# What makes a minibinder fit bacterial 8-oxo-dGTP diphosphatase better?

Target, bacterial 8-oxo-dGTP diphosphatase: MKKQTPVKVVAAVIEKDGKVLIAKRRQGDILAGKWEFPGGKIDSGETAEEALKRELHEELDIETEVQDFICSSRYDYEHLSVELLAYRVLHISGDITPHVHDEVRWVLLDDLCAYDFPAANEEIVRRLSSCLDV

Starting binder, an 84-residue minibinder: SNDIFVSREKMEELKEKLLEVFERYGVSLPDWVKEMFEEVIESGNVGLIGDFFNVLKGFFGIPEDIFRELMELQEELVEEAENQ

Predicted structure:
């Protein structure tokens, strides 16, 4: 029986005035030109909340407060598993300064379908907007 | 699925070929993906290689042509291992 703990990745849904913050991956990245919700891998010994706060500070220079869990998406293969955990996040302080992205953008929920996201992020978009309804 | 294991030397050859593919297509892996890649190579398990490629395709959505080239390299490794 396989006993593999998934690699866990967190994503932040930062809302403001009916918009959410999305970030464009820099050129030369595996996801070049795609948009994403900011986040990263949960490191050993971290909670999901600790990982989100660390990643958002490192990537965007902001202080944040993690709020509601939104959804998870799990990708199980024979030997590998990856799980994406999405949370609502409140921007507390700091000027949003992208260090690993080419661009950040506040977008209306209804406009999210106009953006190209990795497959893993599509469930997040679906939960925030009906534009990807199956 | 069948687990097929190959020598460390064959896995290092595969690693070099994969890095060439990543460089040719301008693929840069996030740090946690690089860690997964290294673990996959160290395992010597061809099935784990395939799973890694499926993560690249399914989770990250790499272009189909890149994915196909990666799968061809895995198929070559399987064929070589079965001839051992």
């Amino acid at each position: 029986m396989k006993k593999q703990t998934p690699v866990k990745v967190v994503a932040a849904v930062i809302e403001k005035d009916g918009k959410v913050l999305i970030a464009k991956r820099r050129q030369g990245d595996i996801l070049a030109g795609k948009w994403e919700f900011p986040g990263g891998k949960i490191d050993s010994g971290e909670t999901a909340e600790e990982a989100l706060k660390r990643e958002l500070h490192e990537e965007l220079d902001i202080e944040t407060e993690v709020q509601d869990f939104i959804c998870s998406s799990r990708y199980d293969y024979e030997h590998l598993s990856v799980e994406l955990l999405a949370y609502r996040v409140l921007h507390i302080s700091g000027d949003i300064t992208p260090h690993v992205h080419d661009e950040v953008r506040w977008v209306l929920l209804d406009d999210l379908c106009a953006y190209d996201f990795p497959a893993a992020n599509e469930e997040i978009v679906r939960r925030l907007s009906s534009c990807l309804d199956v | 699925s069948n687990d097929i294991f190959v020598s460390r030397e064959k896995m290092e050859e595969l690693k070099e070929k994969l890095l060439e593919v990543f460089e040719r297509y301008g693929v840069s892996l996030p740090d946690w993906v690089k860690e997964m890649f290294e673990e996959v190579i160290e395992s010597g398990n061809v099935g784990l290689i395939g799973d890694f490629f499926n993560v690249l395709k399914g989770f990250f959505g790499i272009p189909e042509d890149i994915f196909r080239e990666l799968m061809e390299l895995q198929e070559e490794l399987v064929e070589e291992a079965e001839n051992q």

Everything below is computed: the structures are predicted, and each verdict of better or worse is derived from those predictions, not from a binding experiment. The enzyme is known for clearing oxidized dGTP before it can be built into DNA.

The site on the target has three parts. One is a strand and loop running from Y75 through Y77, E78, H79 and L80 to V82. Beside it lie V7, V9 and K41 on neighboring strands. The third part is the loop from R25 to L31, with A119 and A120 close by.

In the starting model, binder helix 3 does much of the work. Its D51 hydrogen-bonds to the target backbone at E78, H79 and L80, while V55 and F59 cover greasy side chains. From binder helix 2, W32 and M36 add nonpolar contact and E35 pairs with K41. The binder loop at 27-30 lies against the target's I30. Each candidate below is compared with the parent sequence, meaning the best design so far.

## The E78-L80 loop and the start of helix 3

The first candidate combines D3->F and L29->M in binder loops with L48->W in helix 3. The binder bearing these changes is predicted to perform like the parent sequence, which stays as it was. Binder D3 hydrogen-bonds to target H79 but sits near the like charge of E78; F3 leans on target M1 instead. M29 loses most of L29's contact with I30. W48 keeps H79, adding a hydrogen bond to it, and trades L80 for Q4. The gains and losses may simply cancel.

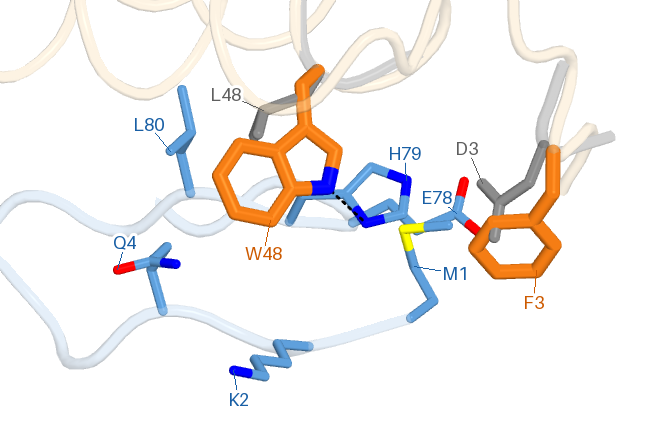
Close-up of L48->W and D3->F, with old side chains gray, new ones orange and target residues, including M1, Q4, H79 and L80, in blue. Each close-up shows one of several predicted models, with close polar atoms joined by dashes; the text follows the consensus of the predictions, so the two can differ.

Next come D51->E, N54->L and F59->V, all in helix 3. On this prediction, the trio would make binding no different, and the parent sequence is kept. E51 still reaches the backbone of target H79 and L80 and gains a bond to H79 itself, but it loses the one to the backbone of E78, whose like charge is now close. L54 still lies on Y77, and its own backbone keeps its hydrogen bond there. V59 gives up V9 and the packing on A120, plausibly because valine is smaller than phenylalanine.

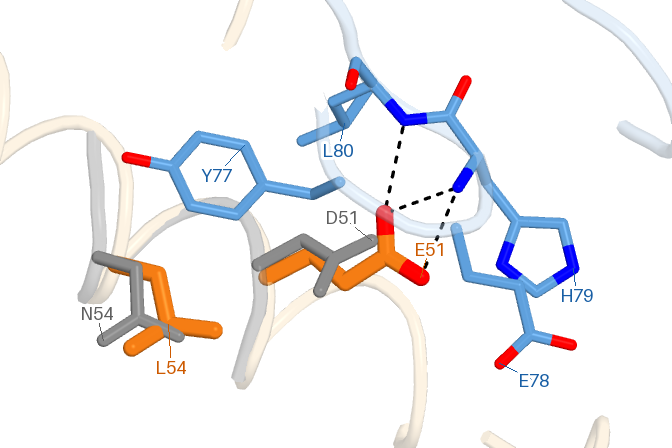
Close-up of D51->E and N54->L beside target Y77, E78, H79 and L80.

## The R25-L31 loop

The next candidate has one change, F60->Q, near the end of helix 3. When it is applied, contact with the target should weaken drastically, so the change is dropped. In the parent, F60 rests on target I30 and L31. With Q60, the model no longer places the binder reliably, so there are no new contacts to interpret. Losing a large aromatic side chain from a greasy patch is a reasonable suspect.

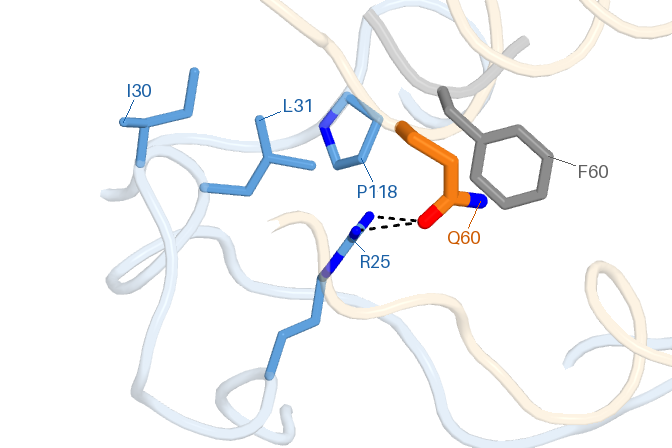
Close-up of F60->Q near target R25, I30, L31 and P118.

S28->V, in the loop before helix 2, is also tried alone. The entry for S28->V lists its predicted effect on binding as null, and the parent sequence is unchanged. S28 joins backbone to backbone with target G28 and I30. V28 keeps only the I30 link but lies against G28 and D29. The added nonpolar contact may make up for the lost hydrogen bond.

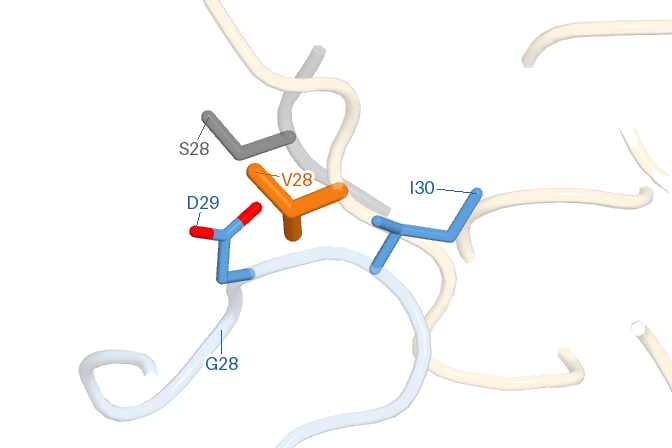
Close-up of S28->V next to target G28, D29 and I30.

## The Y75 strand and the A119-A120 helix end

G58->L is a single change in helix 3, one turn before the contacts at I62. The binder bearing it is predicted to outperform the parent sequence, and L58 is carried forward. G58 hardly meets the target; L58 covers Y75, A119 and A120, and its backbone bonds to both alanines. Elsewhere, binder Y25 reaches I30, G26 bonds to the backbone of G28, and P30 moves from I30 to R25, while S28 loses its two backbone links. Since glycine has no side chain, the likeliest gain is the nonpolar surface that leucine supplies.

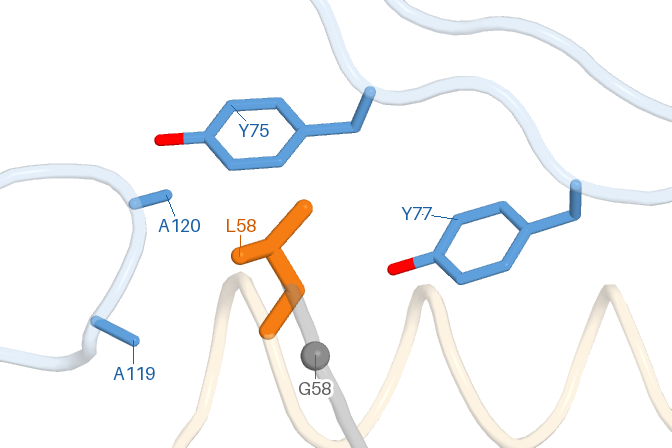
Close-up of G58->L against target Y75, Y77, A119 and A120.

The next candidate carries L19->E in helix 1, F60->Q in helix 3 and E82->L in helix 4. On this prediction, the three together would make binding no different, and the parent sequence stays. Positions 19 and 82 have no lasting contact with the target before or after. With L58 present, F60 only grazes the R25-L31 loop, K34 and P118, and Q60 grazes just K34 and P118. With so little contact to lose, the swap at 60 may matter less here than it did in the starting design.

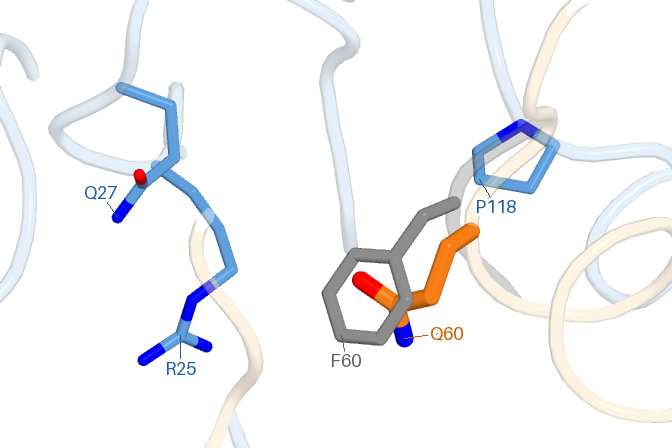
Close-up of F60->Q, made in the L58 background, near target R25, Q27 and P118.

Now M36->L in helix 2 is combined with L58->Q and F60->Q in helix 3. When they are applied, contact with the target should strengthen, and all three are carried forward. L36 keeps L80 but drops M1 and V7. Q58 gives up packing on A119, yet holds Y75, A120 and both backbone bonds. Q60 makes only light contact. Elsewhere W32 gains V82, D51 gains E78 and F59 gains Y75, while V55 loses L80. Those neighboring gains may explain the result, but the three changes cannot be separated.

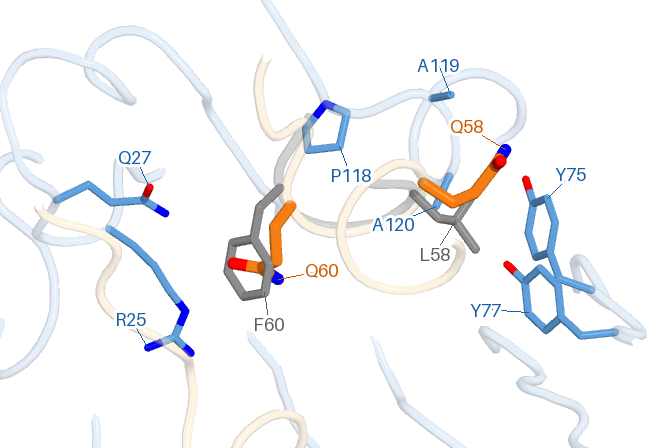
Close-up of L58->Q and F60->Q near target R25, Y75, P118, A119 and A120.

The following candidate pairs N45->L, in the loop before helix 3, with Q58->P and Q60->F. The entry for this set lists its predicted effect on binding as unfavorable, and none of it is kept. L45 settles on H79, which N45 only grazed. F60 now lies on R25. P58 keeps Y75 and the backbone bonds but loses A120, perhaps because proline is smaller than glutamine. W32 also loses V82. Which change costs the most is unclear.

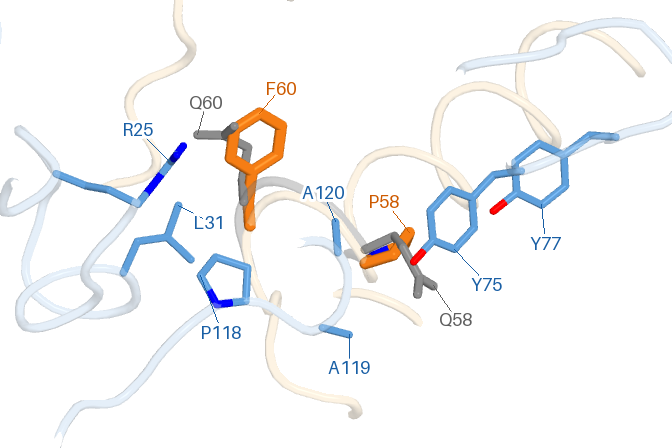
Close-up of Q58->P and Q60->F with target R25, L31, Y75 and A120 among the residues drawn.

P30->S, in the loop before helix 2, is joined with N54->K in helix 3. The binder bearing both is predicted to outperform the parent sequence, and S30 and K54 are carried forward. P30 rested on R25, and S30 has no lasting contact. K54 covers Y77 just as N54 did. The visible gains are next door: Q58 hydrogen-bonds to Y77, and Q60 now packs against R25. Polar glutamines suit both neighbors, though why these two changes would bring that about is not evident.

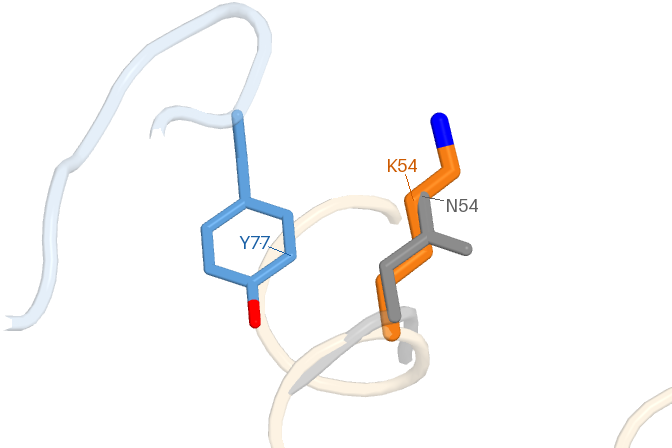
Close-up of N54->K lying against target Y77.

## The rim: binder residues 24 to 31

S28->V returns, this time with D31->R at the start of helix 2. On this prediction, the pair would make binding no different, and the parent sequence stands. The S28 side chain had bonded to the backbone of R26; V28 uses its own backbone to reach R25 and lies on Q27. R31 forms salt bridges with target E55 and E58, where D31 touched nothing. Against that, Y25 loses I30 and V27 loses L31, which may offset the new charge pairs.

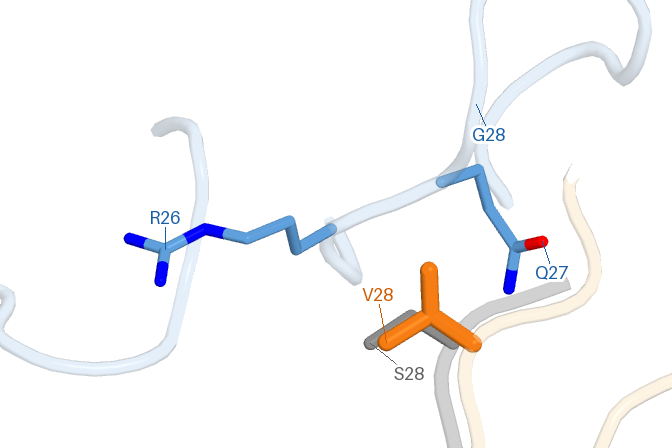
Close-up of S28->V beside target R26, Q27 and G28.

D31->R is then tried alone. When it is applied, contact with the target should persist unchanged in strength, and D31 stays. R31 again pairs with the acids E55 and E58, but target R54, of like charge, is near. Y25 loses I30 and E35 loses its salt bridge with K41. Charge gained at the rim may be paid for by charge lost nearer the center.

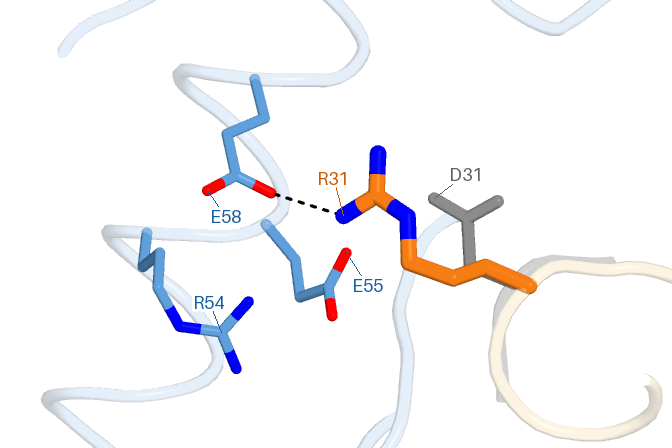
Close-up of D31->R near target R54, E55 and E58.

R24->K, in helix 1, is another single change. The entry for R24->K lists its predicted effect on binding as null, and R24 is kept. R24 only brushes I30, and K24 has no lasting contact. Both side chains are positively charged and neither is doing much here, so a flat result is unsurprising.

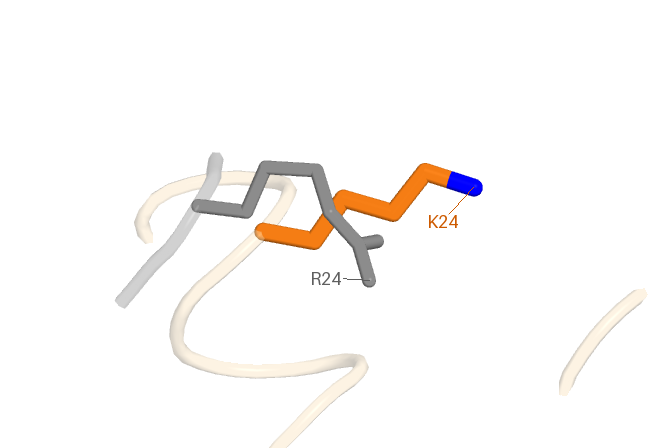
Close-up of R24->K, where no target residue is close enough to be drawn.

## Helix 3 and its supporting contacts

The next candidate has Q60->L in helix 3 and I66->D in helix 4. The binder bearing both is predicted to underperform the parent sequence by a wide margin, and neither is kept. Q60 packs on R25; L60 only skims K34 and P118. I66 had slight contact with L31, and D66 has none. Y25 and V27 also lose I30 and L31. Leucine cannot offer R25 the polar group that glutamine does, but the aspartate may share the blame.

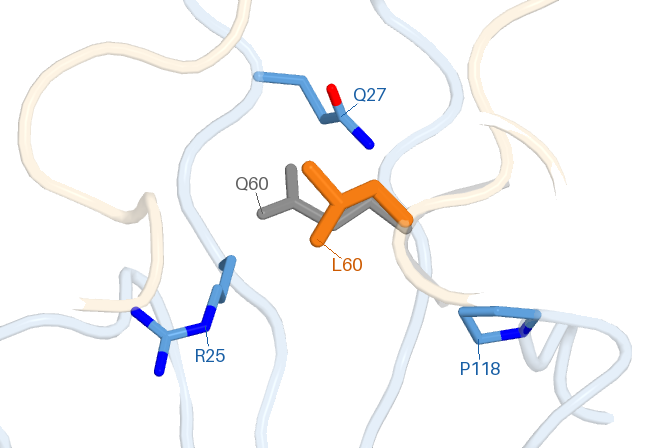
Close-up of Q60->L near target R25, Q27 and P118.

N45->L now appears without companions. On this prediction, it would make binding no different, and N45 stays. L45 again gains contact with H79. In exchange, E39 loses its salt bridge with K41, Q58 loses both its hydrogen bond to Y77 and its packing on A120, and D51 ends up near the like charge of E78. The extra nonpolar contact may be canceled by these polar losses.

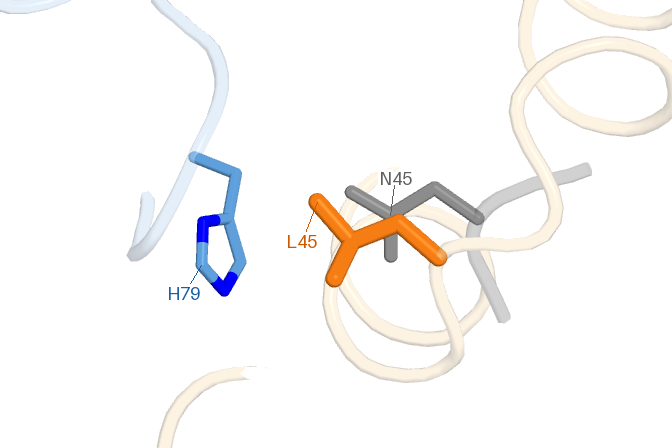
Close-up of N45->L against target H79.

F59->L and Q60->F are neighbors in helix 3. When they are applied together, contact with the target should weaken greatly, and the parent sequence is retained. L59 keeps Y75, V82 and A120 but loses L84, as might be expected of a smaller side chain. F60 leaves R25 for L31. The whole binder also shifts on the target, and its 25-28 stretch swaps one set of loop contacts for another. The pair cannot be split.

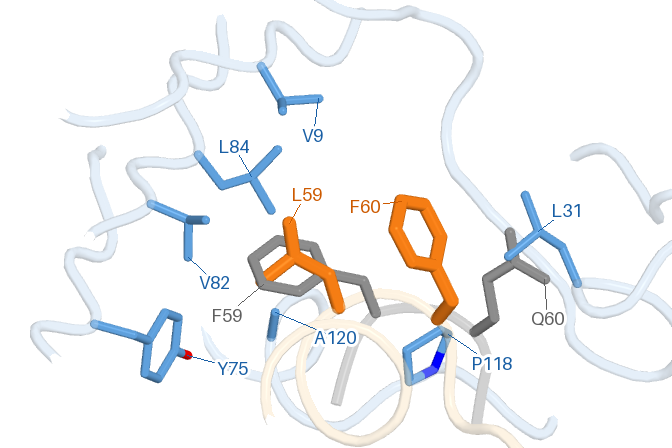
Close-up of F59->L and Q60->F, with target V9, L31, Y75, V82, L84 and A120 among the residues drawn.

The next set is L48->F and Q60->A in helix 3 with P63->G in the loop after it. The entry for this set lists its predicted effect on binding as unfavorable, and all three are dropped. F48 holds H79 and even adds L80. A60, however, barely meets the target where Q60 packed on R25, and G63 loses P63's contact with L31. E39 also loses its salt bridge with K41. Two side chains cut short are the plainest likely cause.

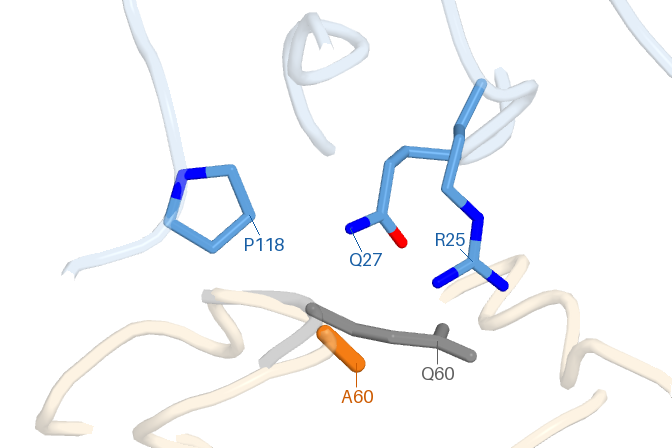
Close-up of Q60->A near target R25, Q27 and P118.

N2->K near the start of the chain, E39->K in helix 2 and D51->L in helix 3 come together. The binder bearing them is predicted to underperform the parent sequence, which is kept. N2 touched E78 and H79 only lightly, and K2 does not. E39 had a salt bridge with K41, which a lysine of like charge cannot form. D51 held the backbone of E78, H79 and L80 as well as H79 itself; L51 merely packs on Y77 and H79. Lost polar and charged bonds probably explain the drop, in unknown shares.

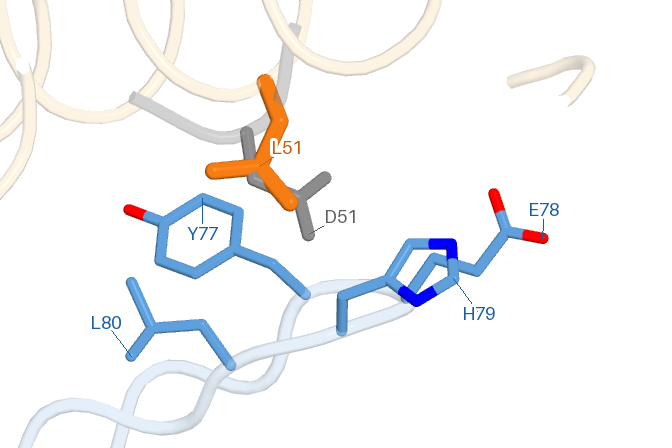
Close-up of D51->L facing target Y77, E78, H79 and L80.

S28->G in the loop, V55->L and Q60->A in helix 3 form the next candidate. On this prediction, they would make binding much weaker, and none is carried forward. G28 loses the side-chain bond to R26's backbone, though its own backbone reaches Q27. L55 stays on Y77, as V55 did. A60 gives up R25. W32 also loses V82, and E39 its salt bridge with K41. Smaller side chains at 28 and 60 may leave less to hold the loop.

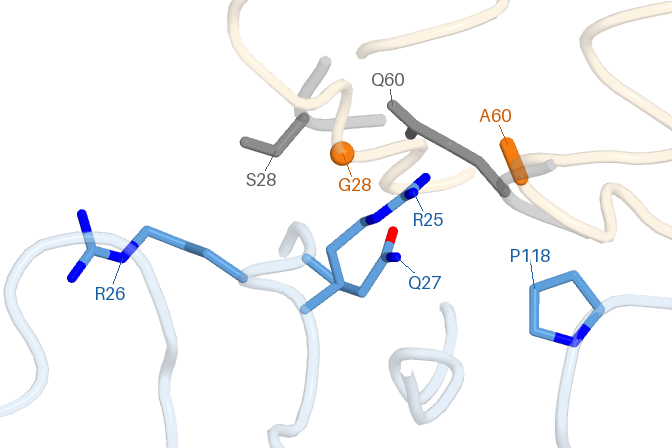
Close-up of Q60->A and S28->G near target R25, R26, Q27 and P118.

S28->V is paired with I66->A in helix 4. When both are applied, contact with the target should persist at the same strength, so the parent sequence remains. V28's backbone bonds to R25 and Q27, and its side chain covers Q27, in place of S28's bond to R26's backbone. A66 loses I66's faint touch on L31. V55 gains V82, while Y25, V27 and Q58 each lose a contact. The balance may be close to even.

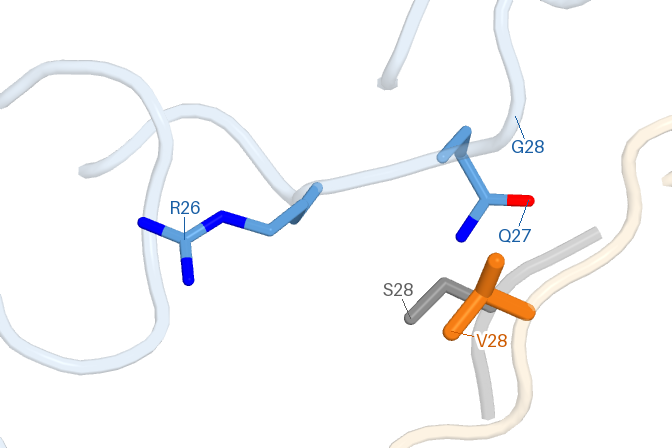
Close-up of S28->V beside target R26, Q27 and G28.

## The best design and what this target wants

Best binder overall: SNDIFVSREKMEELKEKLLEVFERYGVSLSDWVKELFEEVIESGNVGLIGDFFKVLKQFQGIPEDIFRELMELQEELVEEAENQ

It differs from the start by P30->S, M36->L, N54->K, G58->Q and F60->Q, and is predicted to be far better.

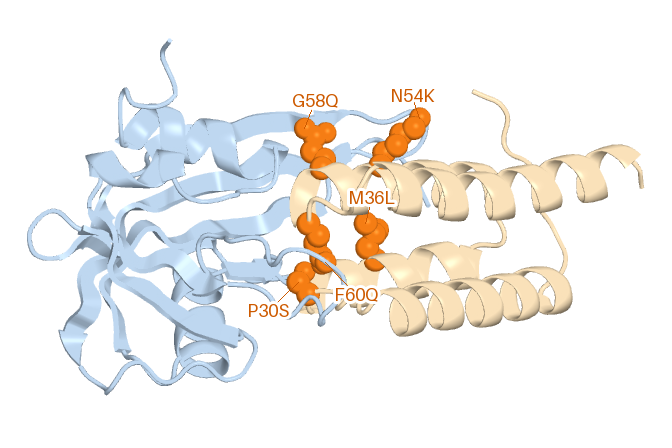
The whole final complex, with the target pale blue, the binder pale orange and the side chains that differ from the start shown as orange spheres.

The predictions favor a binder whose helix 3 lies along Y75-L80. At 51, they favor an acid that can hydrogen-bond to the loop backbone: glutamate, tried in company, holds level, while leucine appears only in a weaker set. Position 58 wants a real side chain. Leucine beats glycine on its own, and glutamine arrives in an improved set, whereas proline appears in a weaker one.

Position 60 depends on its surroundings. Glutamine fails badly in the starting design but sits well in the later one, packing on R25. Every later set replacing it with phenylalanine, leucine or alanine is predicted to be worse, though always with other changes present. At 59, a large aromatic covers Y75, V82, L84 and A120; valine was tolerated in one set, while leucine came with a steep loss in another.

Around this core, W32 and L36 supply nonpolar contact, and acids at 35 and 39 suit K41. A lysine at 39 is best avoided, with the caveat that it was tested only alongside other changes. Position 48 accepts bulk without clear benefit.

The rim is forgiving. Valine at 28, arginine at 31, lysine at 24 and leucine at 45 all leave the prediction level, even when they add contacts. The general lesson is to judge a new contact by what it costs its neighbors: here, extra touches at the edge rarely pay if the polar bonds to Y77, K41 and the E78-L80 backbone suffer.